User: One glutamate stands out on this target, an acidic side chain with isoleucines and leucines for neighbors. The target is an Acidobacteriota RNA polymerase sigma factor 70 region 4 type 2 domain-containing protein, possibly just one domain of it.

Target: MDRLEKVALLKKGLSRLSPELREAVILRDIEELSYQEIGNILRIPDGTVKSRINRGRVELAKYLQKYRPFTHGFSA

Starting antibody Fv: VH: EVQLVQSGAEVKKPGESLKISCKGSGYSIAKSRLGWVRQMPGEGLEWLGIILADYSFIKYSPSFQGQVTISVDKSINTAYLHWSSLKASDTAMYFCARYPNFGKKKKKKEKEKYPWGQGTLVTVSS VL: EIQMTQSPSTLSASVGDRVTITCRASQSFSKYVAWYQQKPGKAPKLLIYKASILQSGVPSRFSASGSGTEFTLTISGLQPDDFATYYCQQNGAWPTAFGQGTKVEIK

Structure prediction before any mutation:
């Protein structure tokens, strides 16, 4: 899978997250904000920020794993 | 050159729908944050919302949630602000703007441009 | 929501003056403050973002600083082109907010 395809799949996976999980993951992993900065922006406690990011990453990983093409390519 | 060019002035009646546009050139508006700002006659600036279309990220000001819709058509590099039913209190100048990022990402000497559109005057009167 | 209060509302100054505009936040937040210049009938123009970073093409006579709840924009050696209205904006918490503006007029 080339980089363009991986980026497209990531964007699609992010769009499948609930709004709360999506915004937390975007702010953390795309915008590269600290947990404290995210908590300030979203007006939630740091523990809630961490929880949403972890849950969002888990759900995203499940989606990416489910729709990922065969990682080994074609076997002979 | 990075630019945002908005659609022309509008004169409407209460209850009518309206969609105004903000066309980007020199960059992909879907890949960066784009915001909408209102300025009522003789007043200051009010934030309406922001969109990062590539990631389906939209955040509205609480004052405008449910009042307008922000969208992007990536195929023509154009953002929209849409009212399903205008009110007289919607009379204002509307600007789109490319927003600086929030992140702690270290910007060495990159010279990013963050233009505003020229504005669209919307007049709503009976 | 974090409100931004600008002072003064209007400021009279002469070419060459050093002027200072203050924005005070209703509570402490991150340093994500932007400053804009707007002339009548024109769109706002970004001067400074992230509290102190000058936008490309903005003259070095513009500077900004601040922390906690107080942020300032300074123009050192005011020029004829600088007579305009200035706005601060906090981008450190949702929802973001603008100050009410400061009009810089010729004395």
């Amino acid at each position: 899978m080339d980089r363009l395809e991986k980026v497209a799949l990531l964007k699609k996976g992010l769009s499948r997250l609930s709004p709360e999980l999506r915004e937390a993951v975007i702010l953390r992993d795309i915008e590269e904000l600290s947990y404290q900065e995210i908590g300030n922006i979203l007006r939630i406690p740091d523990g809630t920020v961490k929880s949403r990011i972890n849950r969002g990453r888990v759900e995203l990983a499940k989606y990416l794993q489910k729709y990922r093409p065969f990682t080994h390519g074609f076997s002979a | 050159e990075v630019q945002l060019v908005q659609s022309g002035a509008e004169v409407k009646k209460p209850g009518e729908s309206l969609k105004i546009s903000c066309k980007g050139s020199g960059y992909s508006i879907a890949k960066s944050r784009l915001g909408w700002v209102r300025q009522m006659p003789g007043e200051g600036l009010e934030w309406l919302g922001i969109i990062l279309a590539d990631y389906s990220f939209i955040k509205y000001s609480p004052s405008f949630q449910g009042q307008v819709t922000i969208s992007v058509d990536k195929s023509i590099n154009t953002a929209y602000l849409h009212w399903s039913s205008l009110k007289a209190s919607d009379t204002a100048m509307y600007f789109c703007a490319r927003y600086p990022n929030f992140g702690k990402k270290k910007k060495k000497k990159e010279k990013e441009k963050y233009p505003w559109g020229q504005g669209t005057l919307v007049t709503v009167s009976s | 929501e974090i409100q931004m209060t600008q002072s003064p509302s209007t400021l009279s100054a002469s070419v060459g003056d050093r002027v200072t505009i203050t924005c005070r936040a209703s509570q402490s937040f991150s340093k994500y403050v932007a400053w804009y210049q707007q002339k009548p009938g024109k769109a706002p123009k970004l001067l400074i973002y992230k509290a102190s970073i000058l936008q490309s093409g903005v003259p070095s006579r513009f500077s900004a600083s601040g922390s906690g709840t107080e942020f300032t924009l300074t123009i050192s050696g005011l020029q004829p082109d600088d007579f305009a209205t200035y706005y601060c904006q906090q981008n450190g918490a949702w929802p973001t907010a603008f100050g009410q503006g400061t009009k810089v007029e010729i004395k």

How do we judge mutations?

Expert: Every structure and effect here comes from computational prediction, not measurement. Each mutant is compared with the incumbent, the best design so far. HC and LC mark the antibody's heavy and light chains, each numbered sequentially.

User: The starting design has no reliable pose, so the contacts of HC Phe57 in CDR-H2 are unknown. What does F57E do to affinity?

Expert: It is predicted to reduce it. The pose stays uncertain, so no contact explains the drop.

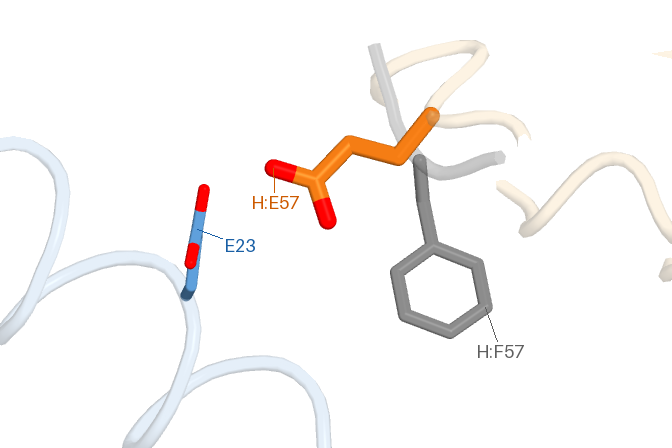
HC F57E near target Glu23, with the old binder laid onto the new pose, the old side chain gray, the new one orange and target residues blue. In every panel, a dashed line is a polar contact in that particular model; a bond that most other predictions lack is treated as absent in the text.

User: HC Lys104 in CDR-H3 has no known partners either. Does K104S bind less well?

Expert: No, just as well in the model, still without a dependable pose. This charge seems dispensable here.

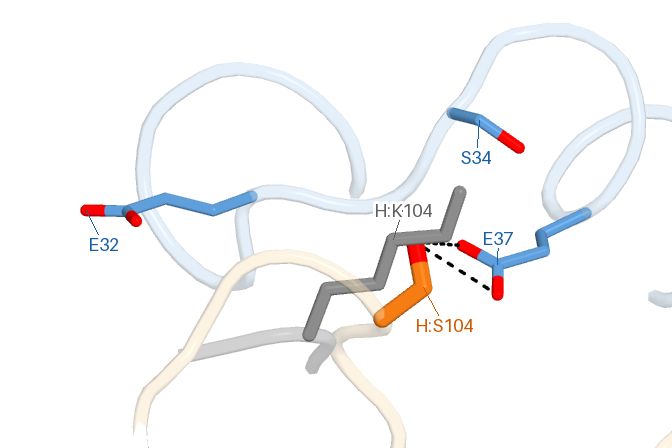
HC K104S with target Glu32, Ser34 and Glu37.

User: Will S56T, at the equally unplaced HC Ser56 in CDR-H2, engage the target more strongly?

Expert: No, about as strongly, by prediction. A pose does emerge, with Thr56 against target Ser15 and Arg22 and a backbone hydrogen bond to Arg22, but the incumbent stays.

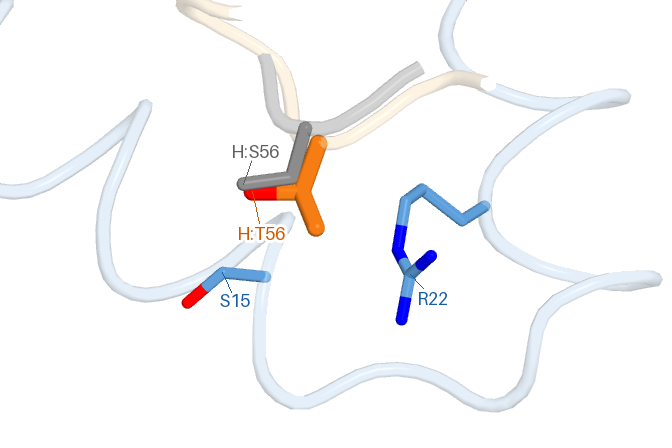
HC S56T with target Ser15 and Arg22.

User: Is L52G an upgrade? HC Leu52 is in CDR-H2, its contacts also unknown.

Expert: No, a predicted downgrade, with no trustworthy pose. Glycine might loosen the loop, but that is conjecture.

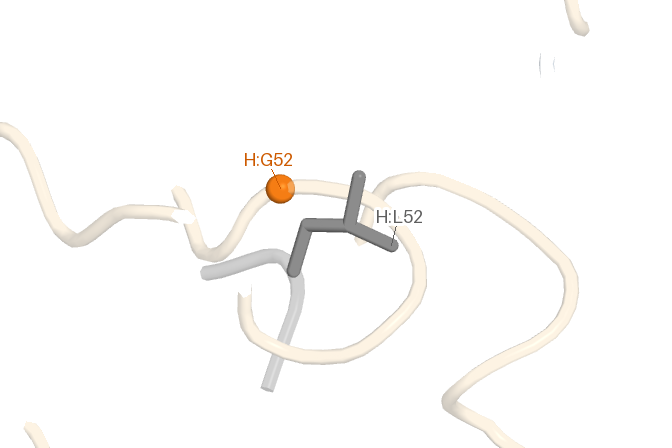
HC L52G, with the old binder laid onto the new pose and no target residue close enough to draw.

User: LC Trp94 in CDR-L3 has no established contacts. What does W94F do to affinity?

Expert: It raises predicted affinity, and this mutant becomes the incumbent. In a now credible pose, Phe94 rests on target Ile41, and their backbones share a hydrogen bond. The smaller ring may let the loop settle closer.

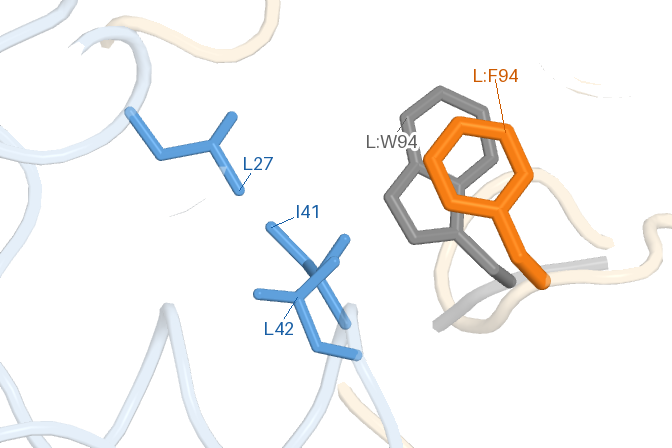
LC W94F with target Leu27, Ile41 and Leu42.

User: HC Lys59 in CDR-H2 forms a salt bridge with target Glu23. Does K59Y bind less well?

Expert: Yes, far less well in the model, and the pose becomes unreliable. Tyrosine cannot replace the positive charge, which suggests that this pairing anchors the loop.

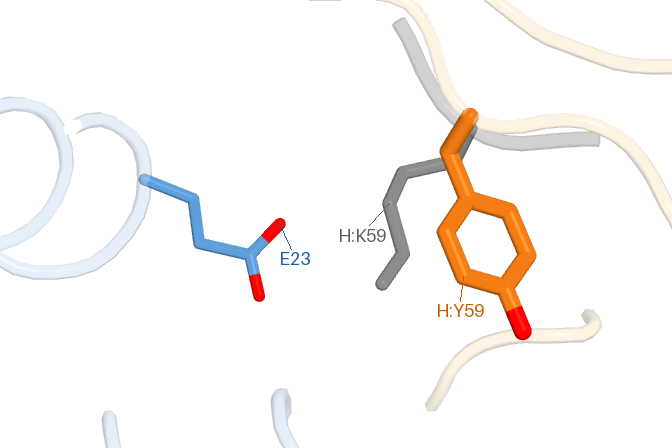
HC K59Y with target Glu23, the mutant laid onto the earlier design's pose.

User: HC Phe102 in CDR-H3 touches target Leu27, Glu31, Leu33 and Ile41, and its backbone hydrogen-bonds to Glu31. Will F102L engage more strongly?

Expert: No, less strongly, as computed, and no firm pose remains. Leucine is probably too small to cover this mostly hydrophobic patch.

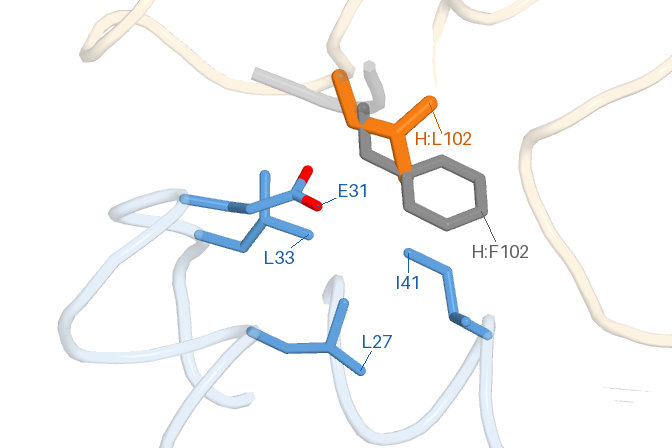
HC F102L with target Leu27, Glu31, Leu33 and Ile41.

User: HC Phe57 now lies against target Glu23 and Ile26. Is F57L an upgrade?

Expert: No, more of a predicted sidegrade, so phenylalanine stays. Leu57 keeps both contacts and adds target Arg22, which HC Ser56 stops packing against. Given the earlier glutamate result, hydrophobic character seems to matter more than a ring.

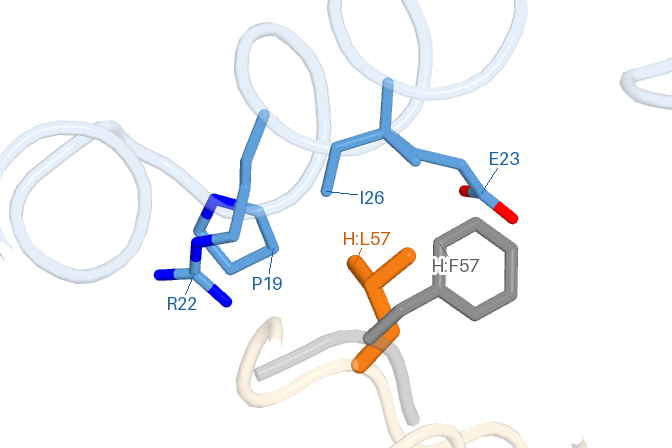
HC F57L with target Pro19, Arg22, Glu23 and Ile26.

User: Back to HC Phe102, on target Leu27, Glu31, Leu33 and Ile41. What does F102W do to affinity?

Expert: It is expected to raise it, so it joins LC W94F in the incumbent. Trp102 keeps the three hydrophobic partners but loses its contacts with Glu31. HC Arg33 also loses a salt bridge to Glu31, while HC Lys59 gains packing on target Glu23. With leucine worse and tryptophan better, a broad ring probably suits this patch.

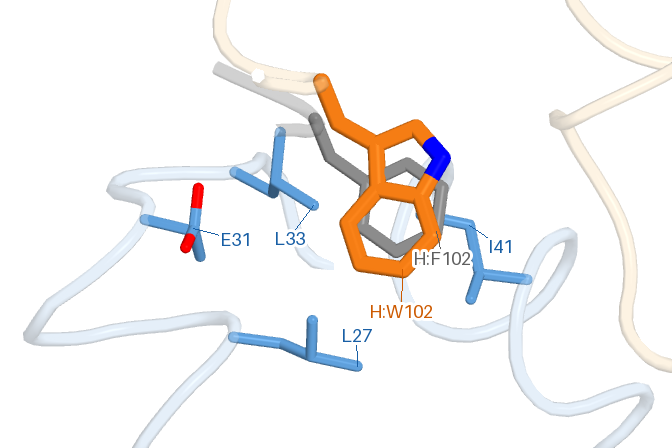
HC F102W with target Leu27, Glu31, Leu33 and Ile41.

User: That leaves HC Arg33 in CDR-H1 without a steady partner. Does R33Y bind less well?

Expert: No, it is predicted to bind far better, and it is carried forward. Tyr33 packs against target Glu31 and hydrogen-bonds to it. A rigid ring may hold its hydroxyl in place better than flexible arginine holds its charge.

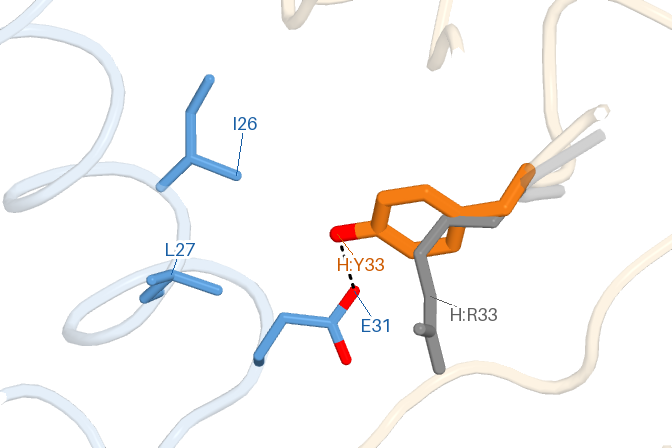
HC R33Y with target Ile26, Leu27 and Glu31.

User: LC Ile53 in CDR-L2 makes no lasting target contact. Will I53T engage more strongly?

Expert: No, about as strongly in the model. Threonine also finds no partner, and the incumbent stands.

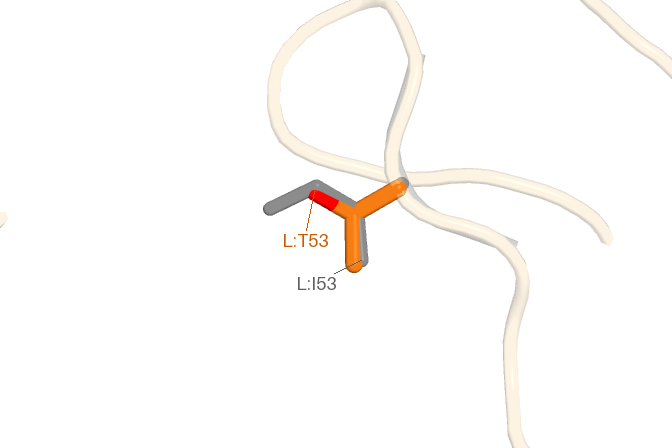
LC I53T, with no target residue close enough to draw.

User: HC Leu34 in CDR-H1 likewise has no consistent contact. Is L34V an upgrade?

Expert: No, a computed sidegrade, and it is not kept. Valine stays off the target too. LC Phe94 loses a contact with target Leu42, apparently at little cost.

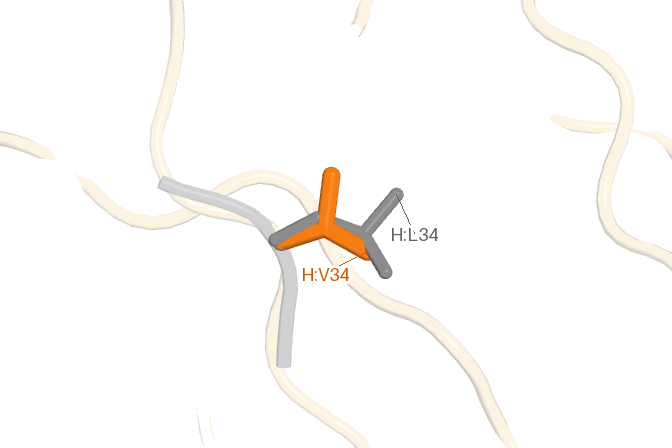
HC L34V, with no target residue near enough to show.

User: HC Gly103 in CDR-H3 hydrogen-bonds to target Glu31 through its backbone. What does G103D do to affinity?

Expert: It reduces predicted affinity. The hydrogen bond disappears, and Asp103 puts a negative charge near Glu31, likely repelling it. LC Phe94 also slips off target Leu42.

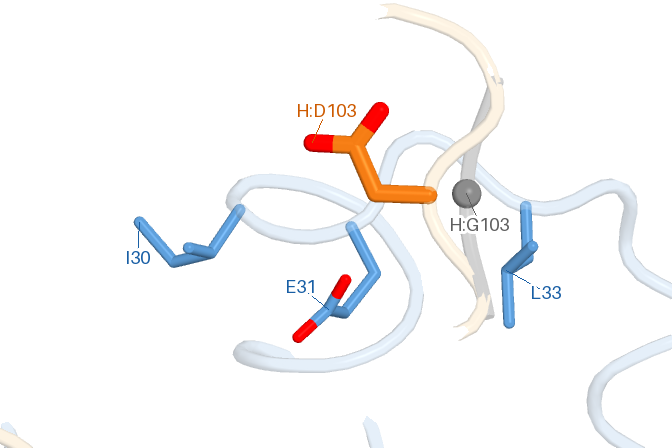
HC G103D with target Ile30, Glu31 and Leu33.

User: HC Ser56 sits against target Ser15 and Arg22, with a backbone hydrogen bond to Arg22. Does S56Q bind less well?

Expert: No, just as well by prediction, and serine stays. Gln56 makes the same contacts. A bond through the backbone may explain why both threonine and glutamine are tolerated.

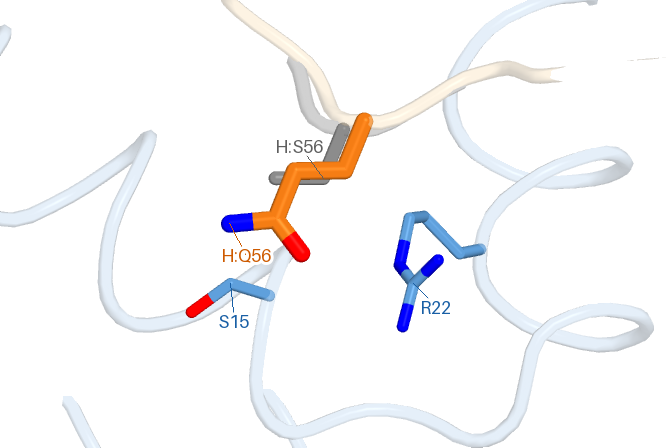
HC S56Q with target Ser15 and Arg22.

User: LC Gly92 in CDR-L3 only grazes target Asn40 and Ile41. Will G92S engage more strongly?

Expert: No, less strongly, as modelled. Serine brushes the same residues, so the contacts don't explain it. Perhaps the loop needs glycine's backbone freedom.

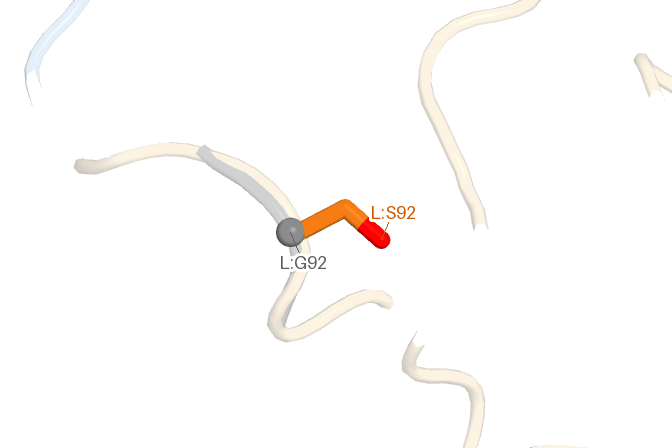
LC G92S, with no target residue close enough to draw.

User: HC Tyr55 in CDR-H2 lies across target Lys11, Leu14, Ile26 and Ile30. Is Y55K an upgrade?

Expert: No, a large predicted downgrade. Lys55 keeps the three hydrophobic partners but loses Lys11, and HC Lys74 now comes near that same target lysine. Lost aromatic packing and positive charge near Lys11 probably both hurt.

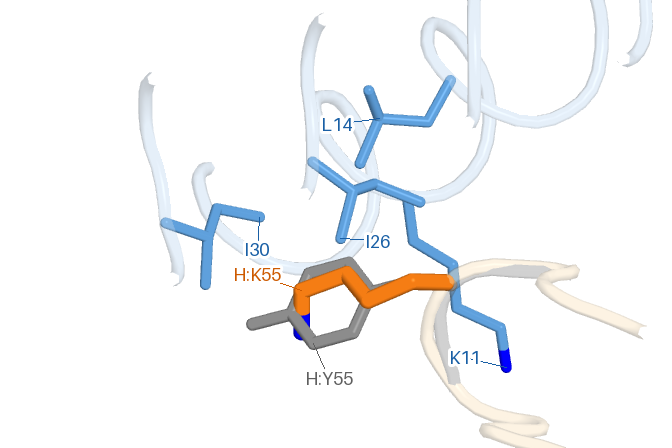
HC Y55K with target Lys11, Leu14, Ile26 and Ile30.

User: Which design comes out best overall?

Expert: The one carrying LC W94F, HC F102W and HC R33Y. It is predicted to bind far better than the start, with a confidently modelled interface.

Final design: VH: EVQLVQSGAEVKKPGESLKISCKGSGYSIAKSYLGWVRQMPGEGLEWLGIILADYSFIKYSPSFQGQVTISVDKSINTAYLHWSSLKASDTAMYFCARYPNWGKKKKKKEKEKYPWGQGTLVTVSS VL: EIQMTQSPSTLSASVGDRVTITCRASQSFSKYVAWYQQKPGKAPKLLIYKASILQSGVPSRFSASGSGTEFTLTISGLQPDDFATYYCQQNGAFPTAFGQGTKVEIK

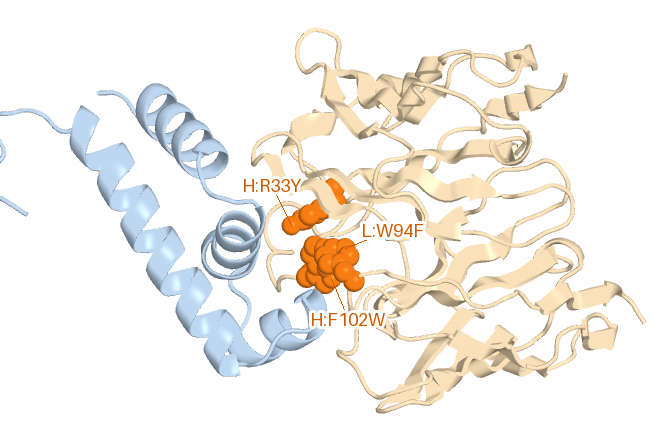
The whole final complex, with the target pale blue, the binder pale orange and side chains that differ from the start as orange spheres.

User: So what does this target want from a binder?

Expert: The predictions favor aromatic rings on its hydrophobic patches. HC Tyr55 covers target Leu14, Ile26 and Ile30, HC Trp102 covers Leu27, Leu33 and Ile41, and LC Phe94 covers Ile41 and Leu42. HC position 57 accepts phenylalanine or leucine, and HC position 56 tolerates several polar side chains.

Target Glu31, the glutamate we began with, is best met here by neutral hydrogen-bond donors: HC Tyr33, HC Asn101 and the backbone of HC Gly103. Salt bridges join HC Lys59 to target Glu23 and HC Asp54 to target Lys11. LC Ser30 and LC Tyr32 hydrogen-bond to target Asn40 and Glu37, although those two, like HC Asp54 and HC Asn101, are untested by mutation.

The predictions argue against acids at HC positions 57 and 103, lysine at HC 55, and a smaller side chain at HC 102. They also favor keeping HC Lys59, HC Leu52 and LC Gly92, the last two for reasons the contacts leave open.